# A minibinder for an L,D-TPase catalytic domain

The target was an L,D-TPase catalytic domain-containing protein from Eubacteriales.

Target sequence: MDSNALKKYKSLNYTNFNSDMDSFVNSNNLESSTDYLLVTNLKTKYTYVYKKSNNKWIRMYKWISTVGKPSTPTRKGIFFINGRKAGFSGADYSVKYATRIVDGYYYHSILYDKTGKNIKDGRLGEALSHGCIRLNPDNAKWIYDNIPDNTTVLIA

Starting binder: MTKPMTEEERRRFQDRALALLAAGKIEEFKAANEEEQRRFEESARILAEGDSPATRELRRLYRPRI

Modelled complex:
Amino acid sequence: MDSNALKKYKSLNYTNFNSDMDSFVNSNNLESSTDYLLVTNLKTKYTYVYKKSNNKWIRMYKWISTVGKPSTPTRKGIFFINGRKAGFSGADYSVKYATRIVDGYYYHSILYDKTGKNIKDGRLGEALSHGCIRLNPDNAKWIYDNIPDNTTVLIA
Amino acid sequence: MTKPMTEEERRRFQDRALALLAAGKIEEFKAANEEEQRRFEESARILAEGDSPATRELRRLYRPRI
Repeated sequence: MDSNALKKYKSLNYTNFNSDMDSFVNSNNLESSTDYLLVTNLKTKYTYVYKKSNNKWIRMYKWISTVGKPSTPTRKGIFFINGRKAGFSGADYSVKYATRIVDGYYYHSILYDKTGKNIKDGRLGEALSHGCIRLNPDNAKWIYDNIPDNTTVLIA
Repeated sequence: MTKPMTEEERRRFQDRALALLAAGKIEEFKAANEEEQRRFEESARILAEGDSPATRELRRLYRPRI
């Protein structure tokens, strides 16, 4: 059963989604309660940052990302940033600058070892994660520092 | 709140948030998202305390999916 959020996600016009993200975000009149809009394209693996200017979405950044592997895909949909952590660790890894999208899905840095001092897996542009979107640490930090809660995220 | 959120409850938060945003009800939208975060964190705590087969898949949904 499709929720209203899922119906909204499916109703967008994806004609330009892979070829011209600027046209995609503006022609669909995507809404955000903040001056920012985030979009991640799971096929091309780019994450985009848009800022509202004169009632248009203007591209600030386009960053290569690592996304979920096919067996544990990144969740598609329309979401709202909601919470953040400076970092977190498991038994054999750590990540920095985690910004929550939905459930256990975050934008965060590449993987480090548990001390945070050495890179464990810094590959970007690949489908490798359990669903989170991995970014260069400077880019994950930028989101962590600058993207307010409630900002709209589209992942498709 | 003695049980983790169900999938239906999670969908309802998403639907409500989207509807409030579309209606321009920004303060209610923000409040809905804050409540979702609170319910998510509470669900995660409940699941961390349990170790039944019935909750194993839900625990995976609540763990960071690095």

Every structure and binding outcome described here was computed rather than measured.

## The binder's tail and helical face

The first design, R11S/R65K, was predicted to leave the complex about as stable as before, so the parent sequence stayed. Neither arginine nor serine at binder position 11 held a steady contact. In the tail, K65 lost arginine's hydrogen bond to the target's Y105 but kept the backbone bonds to G104, H130, G131 and C132, which probably mattered more.

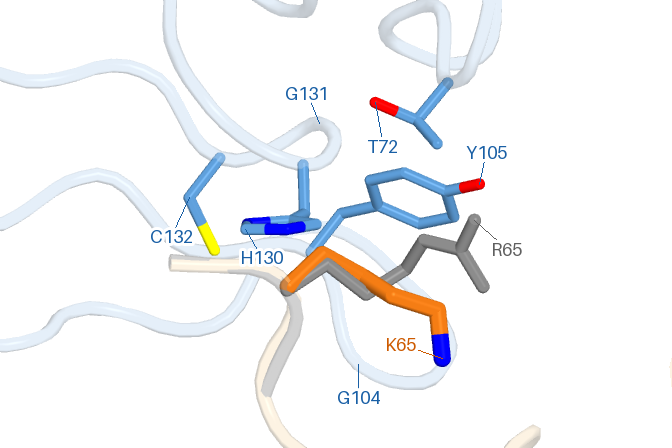
R65K beside target G104, Y105 and H130 to C132, with the old side chain gray, the new one orange and target residues blue. Only one of the repeated predictions is pictured each time, with dashes for its possible hydrogen bonds; the text counts only contacts that most of the models share.

R10K/A17W underperformed badly in silico and was dropped. In helix 1, R10 had formed a salt bridge with the target's D103, and A17 had rested against its F80. The variant could not be placed reliably, so we can only suspect that tryptophan overfilled alanine's space.

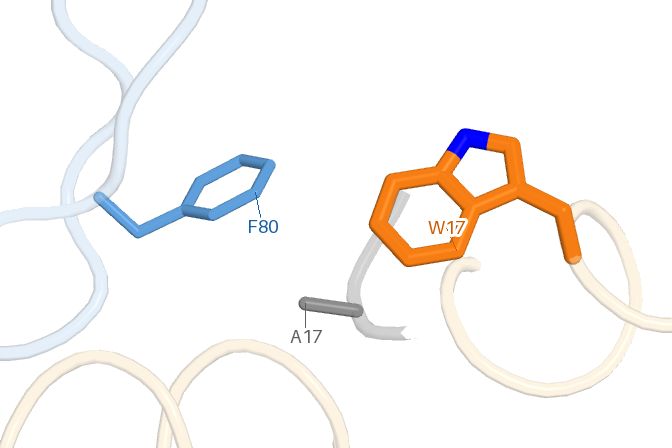
A17W near target F80, with the variant overlaid on the earlier pose.

N33F/R65K was predicted to destabilize the complex severely. Since R65K had been tolerated earlier, suspicion fell on N33F, in helix 2. The ring lay against target residues F80 to N82 and N150, but asparagine's hydrogen bond to N150 and the backbone bond to N82 were gone. Extra nonpolar contact apparently could not replace them.

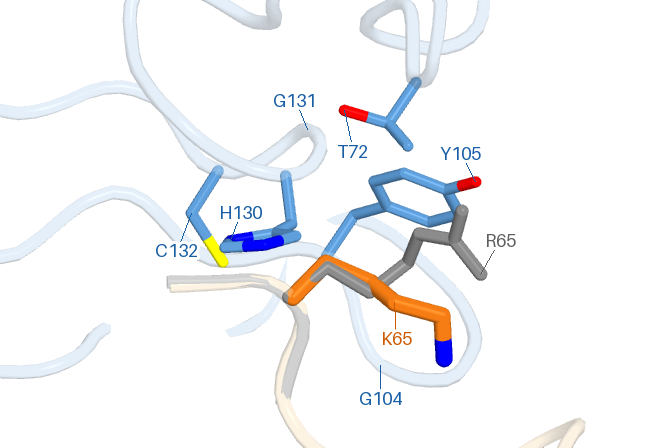
R65K with target G104, Y105 and H130 to C132.

Q14W/R65T was expected to be a far weaker binder. Q14, in helix 1, had only grazed the target's A5, I78, F79 and V102, while R65 had anchored the tail. Tryptophan may have crowded the helix, or branched threonine may have disturbed the tail's backbone, but no dependable arrangement emerged to tell us.

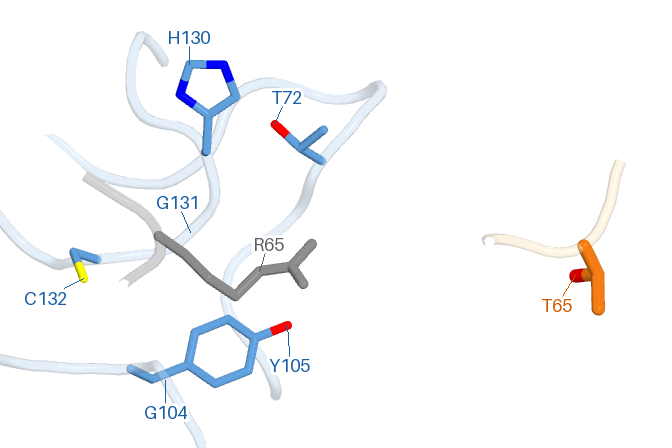
R65T overlaid on the earlier pose, near target G104, Y105 and H130 to C132.

The swaps I26V/E36Q/I66F were expected to hurt greatly. In helix 2, V26 lost a faint contact with the target's S33, while neutral Q36 gave up glutamate's salt bridge to R100 and hydrogen bond to N82. At the binder's tip, F66 kept the target's F88, Y93 and L111 and gained a backbone bond to H130, but lost H108 and R134. The missing charge was one plausible cause.

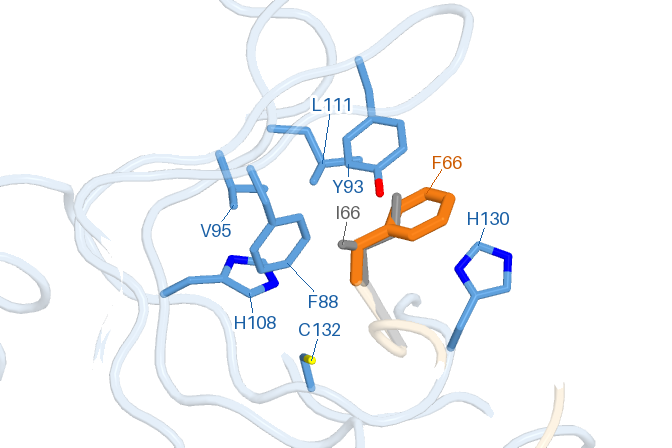
I66F among target F88, Y93, H108, L111 and H130.

L18I/Y62T/I66Q also underperformed in silico. I18 kept leucine's contacts with the target's A5, K8 and F80 and added I78, while position 62 still only brushed G104. Polar Q66 lost F88, H108 and R134, and the binder's R65 lost its backbone bonds to H130 and G131. An amide seemed a poor match for this largely hydrophobic pocket.

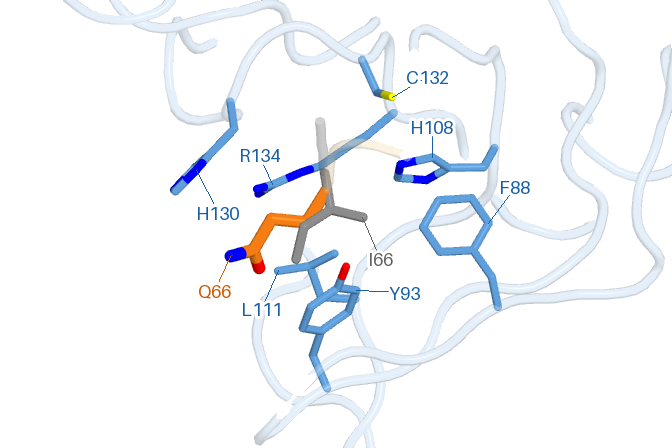
I66Q among target F88, Y93, H108, H130 and R134.

For L21V/R63P, the prediction was a much less stable complex. L21, in helix 1, had spanned the target's E31, S33 and F80, whereas the shorter valine reached only E31. Position 63 remained marginal, but proline may have reshaped the tail: the binder's P64 lost target Y106, and I66 lost H108.

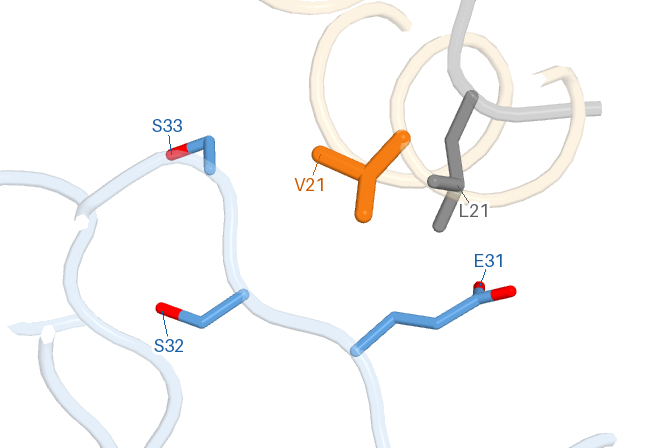
L21V near target E31, S32 and S33, with the old binder overlaid on the new pose.

Q14N/L18F/I66P fell far behind the parent sequence in silico. It shortened a lightly engaged side chain in helix 1, enlarged the one facing the target's A5 and F80, and put proline in the tail's pocket. Proline may have restricted the backbone there, but without a trustworthy model of the complex, no swap could be singled out.

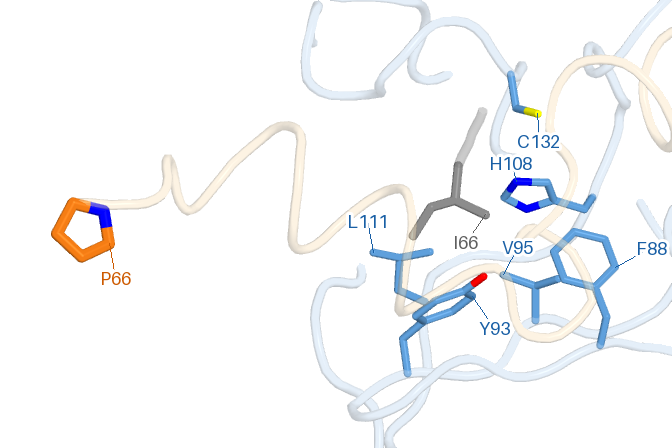
I66P overlaid on the earlier pose, among target F88, Y93, H108 and L111.

## Helix 1 and the target's N-terminus

D15N/N33R was expected to hurt substantially. The binder's D15 had hydrogen-bonded to target S3 and the backbone of N4 and A5, as a carboxylate often does at the start of a helix. Neutral asparagine merely skimmed A5. R33 bonded to the backbone of target F80, but lost the N150 hydrogen bond and brought positive charge near R100.

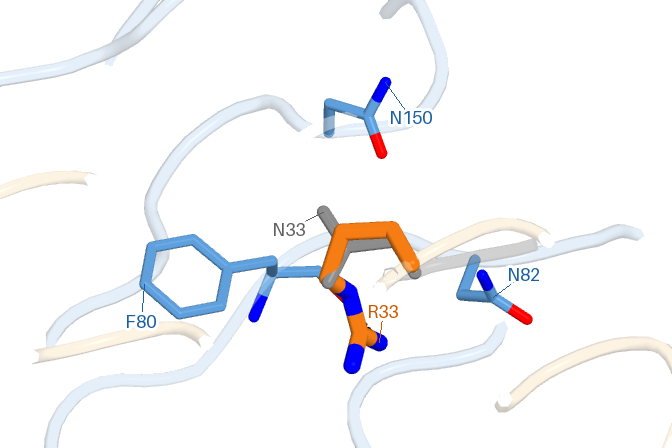
N33R with target F80, N82 and N150.

Q14V/D15Y/I26N was likewise predicted to be a much weaker binder. V14 and N26 made only glancing contacts, with the target's I78 and S33 respectively. Y15 leaned on target L6 and made none of aspartate's hydrogen bonds, while the binder's L18 slipped off A5. Both replacements of D15 had thus undone the same network, though neither came alone.

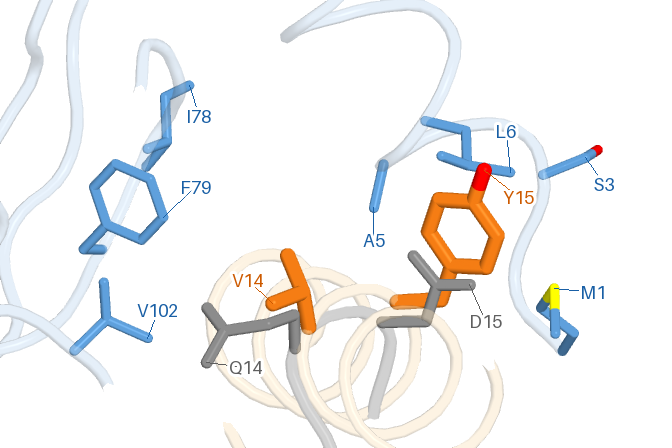
D15Y and Q14V near target S3, A5, L6, I78 and V102.

## The tail and helix 2

R63K/I66L was predicted to destabilize the complex. Lysine, like arginine, hardly met the target's G104. L66 retained F88 and Y93 but lost H108, L111 and the backbone bond to R134. Leucine and isoleucine are the same size, so the pocket seemed sensitive to where the side chain branched.

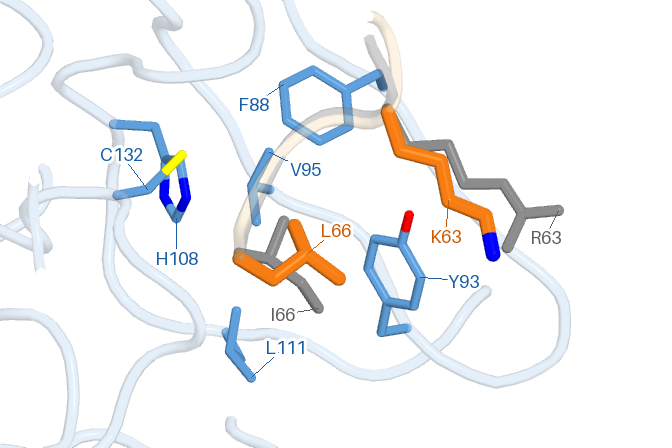
I66L and R63K, with target F88, Y93, H108 and L111.

K30E/F40Q/P64L underperformed in silico, and the binder settled in a different position. Previously, K30 had touched the target's N150, F40 had covered R100 and D103, and P64 had sat against F88 and Y106. Now E30 paired with target R59 near the like-charged D22, Q40 met W63 and N139, and L64 had no lasting partner. Losing the original contacts together may have released the binder from its site.

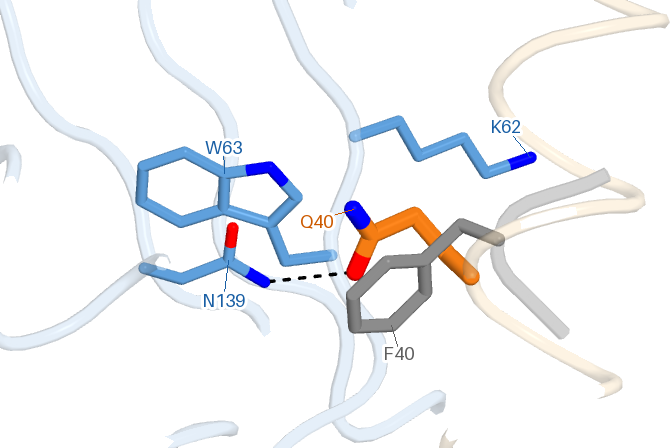
F40Q near target K62, W63 and N139, with the old binder overlaid on the new pose.

## Around the target's F80

L21F/F29M outperformed the parent sequence in silico and replaced it. F21 kept the target's E31, S33 and F80 and added S32, while M29, in helix 2, retained only N150. The binder's Q14 gained contact with V102 and a hydrogen bond to D103, although D15 lost part of its hold. The larger residue at 21 may have filled the patch better, consistent with valine's shorter reach, but the credit belonged to the pair.

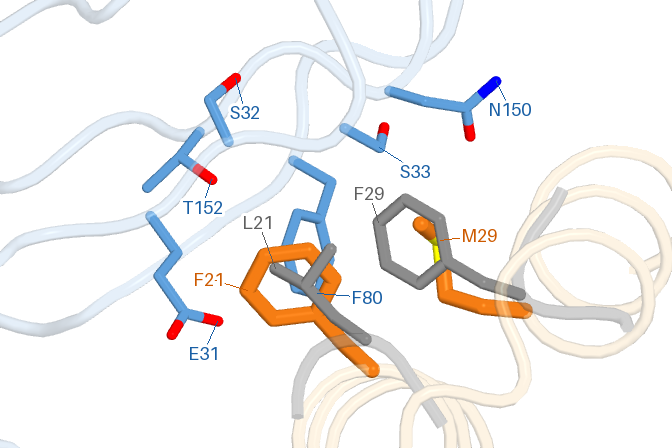
L21F and F29M with target E31, S32, S33, F80 and N150.

On that background, R10L/L18F/I66V was expected to be a stronger binder and became the parent sequence. L10 gave up the salt bridge to the target's D103, but the binder's R11 took it over, and E41 paired with target K85. F18 extended leucine's contacts with A5 and F80 to N4, K8 and I78. V66 kept F88, Y93 and H108, losing L111 and trading the R134 backbone bond for one to H130. L18F had also appeared in a poorly performing design, so its effect probably depended on the accompanying swaps.

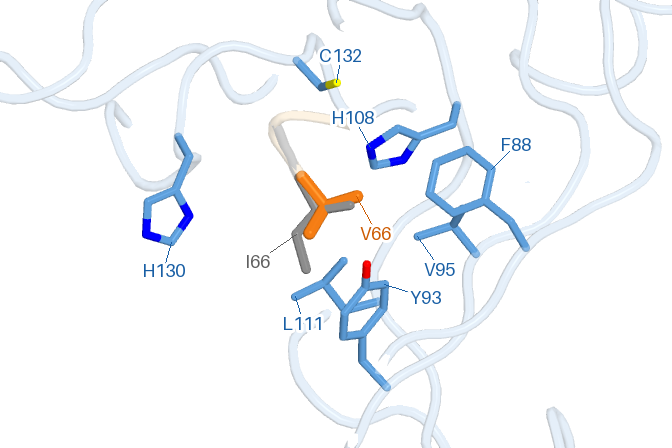
I66V among target F88, Y93, H108, L111 and H130.

## The polar face of helix 2

E34A/E36K was predicted to destabilize the complex sharply. Position 34 had no persistent contact before or after. K36, however, lost the hydrogen bond to the target's N82 and the salt bridge to R100, and the binder's R11 and Q14 lost their bonds to D103. Together with E36Q, this suggested that the site favored a negative charge.

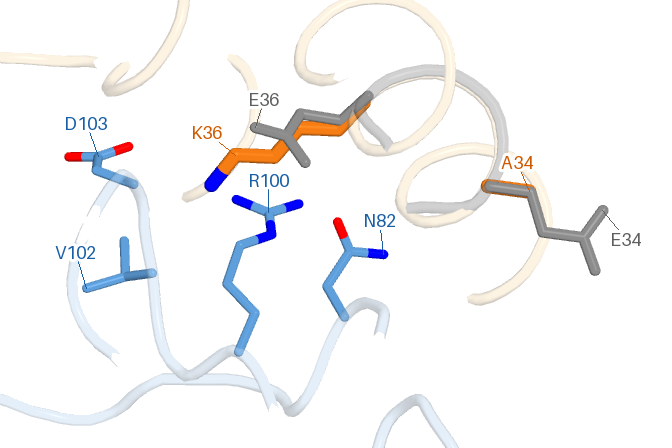
E36K and E34A, with target N82, R100, V102 and D103.

K30M/Q37E/P64L was expected to hurt a great deal and was set aside. K30 had contacted the target's N150, Q37 its N82 and G83, and P64 its F88 and Y106. The variant's placement was too uncertain to explain the result, though both designs that altered K30 and P64 had failed to reproduce the original binding mode.

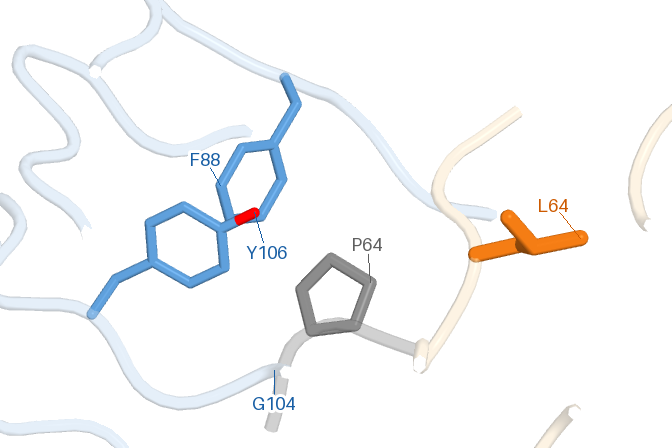
P64L overlaid on the earlier pose, near target F88, G104 and Y106.

## What the target favors

The best design overall carried R10L/L18F/L21F/F29M/I66V. It outperformed the starting binder in silico, with a confidently predicted interface.

Its sequence: MTKPMTEEELRRFQDRAFALFAAGKIEEMKAANEEEQRRFEESARILAEGDSPATRELRRLYRPRV

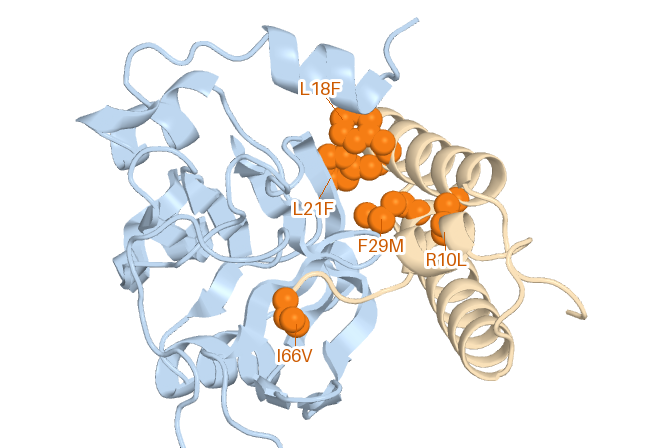
The final complex, with the target pale blue, the binder pale orange and side chains that differ from the start shown as orange spheres.

Most swaps came in groups, so these preferences are inferences. In helix 1, the predictions favored phenylalanines at 18 and 21 and a small residue at 17 around the target's F80, with R11 and Q14 bonding to its D103. Keeping D15 was also favored, although it no longer made steady contact in the final model.

In helix 2, they favored N33 for hydrogen bonds to the target's N82 and N150, and an acidic residue at 36 facing its R100. M29, K30, Q37, F40 and E41 completed that surface.

In the tail, they favored P64 against the target's F88 and Y106, and arginine or lysine at 65, with its backbone bonded to target G104 and H130 to C132. Position 66 appeared to need a compact, beta-branched hydrophobic side chain, valine or isoleucine, beside the target's F88, Y93 and H108.

The predictions disfavored designs with tryptophan at 14 or 17, a shortened side chain at 21, bulk at 33, no negative charge at 36, or changes to the tail that loosened its backbone bonds or its fit in the pocket.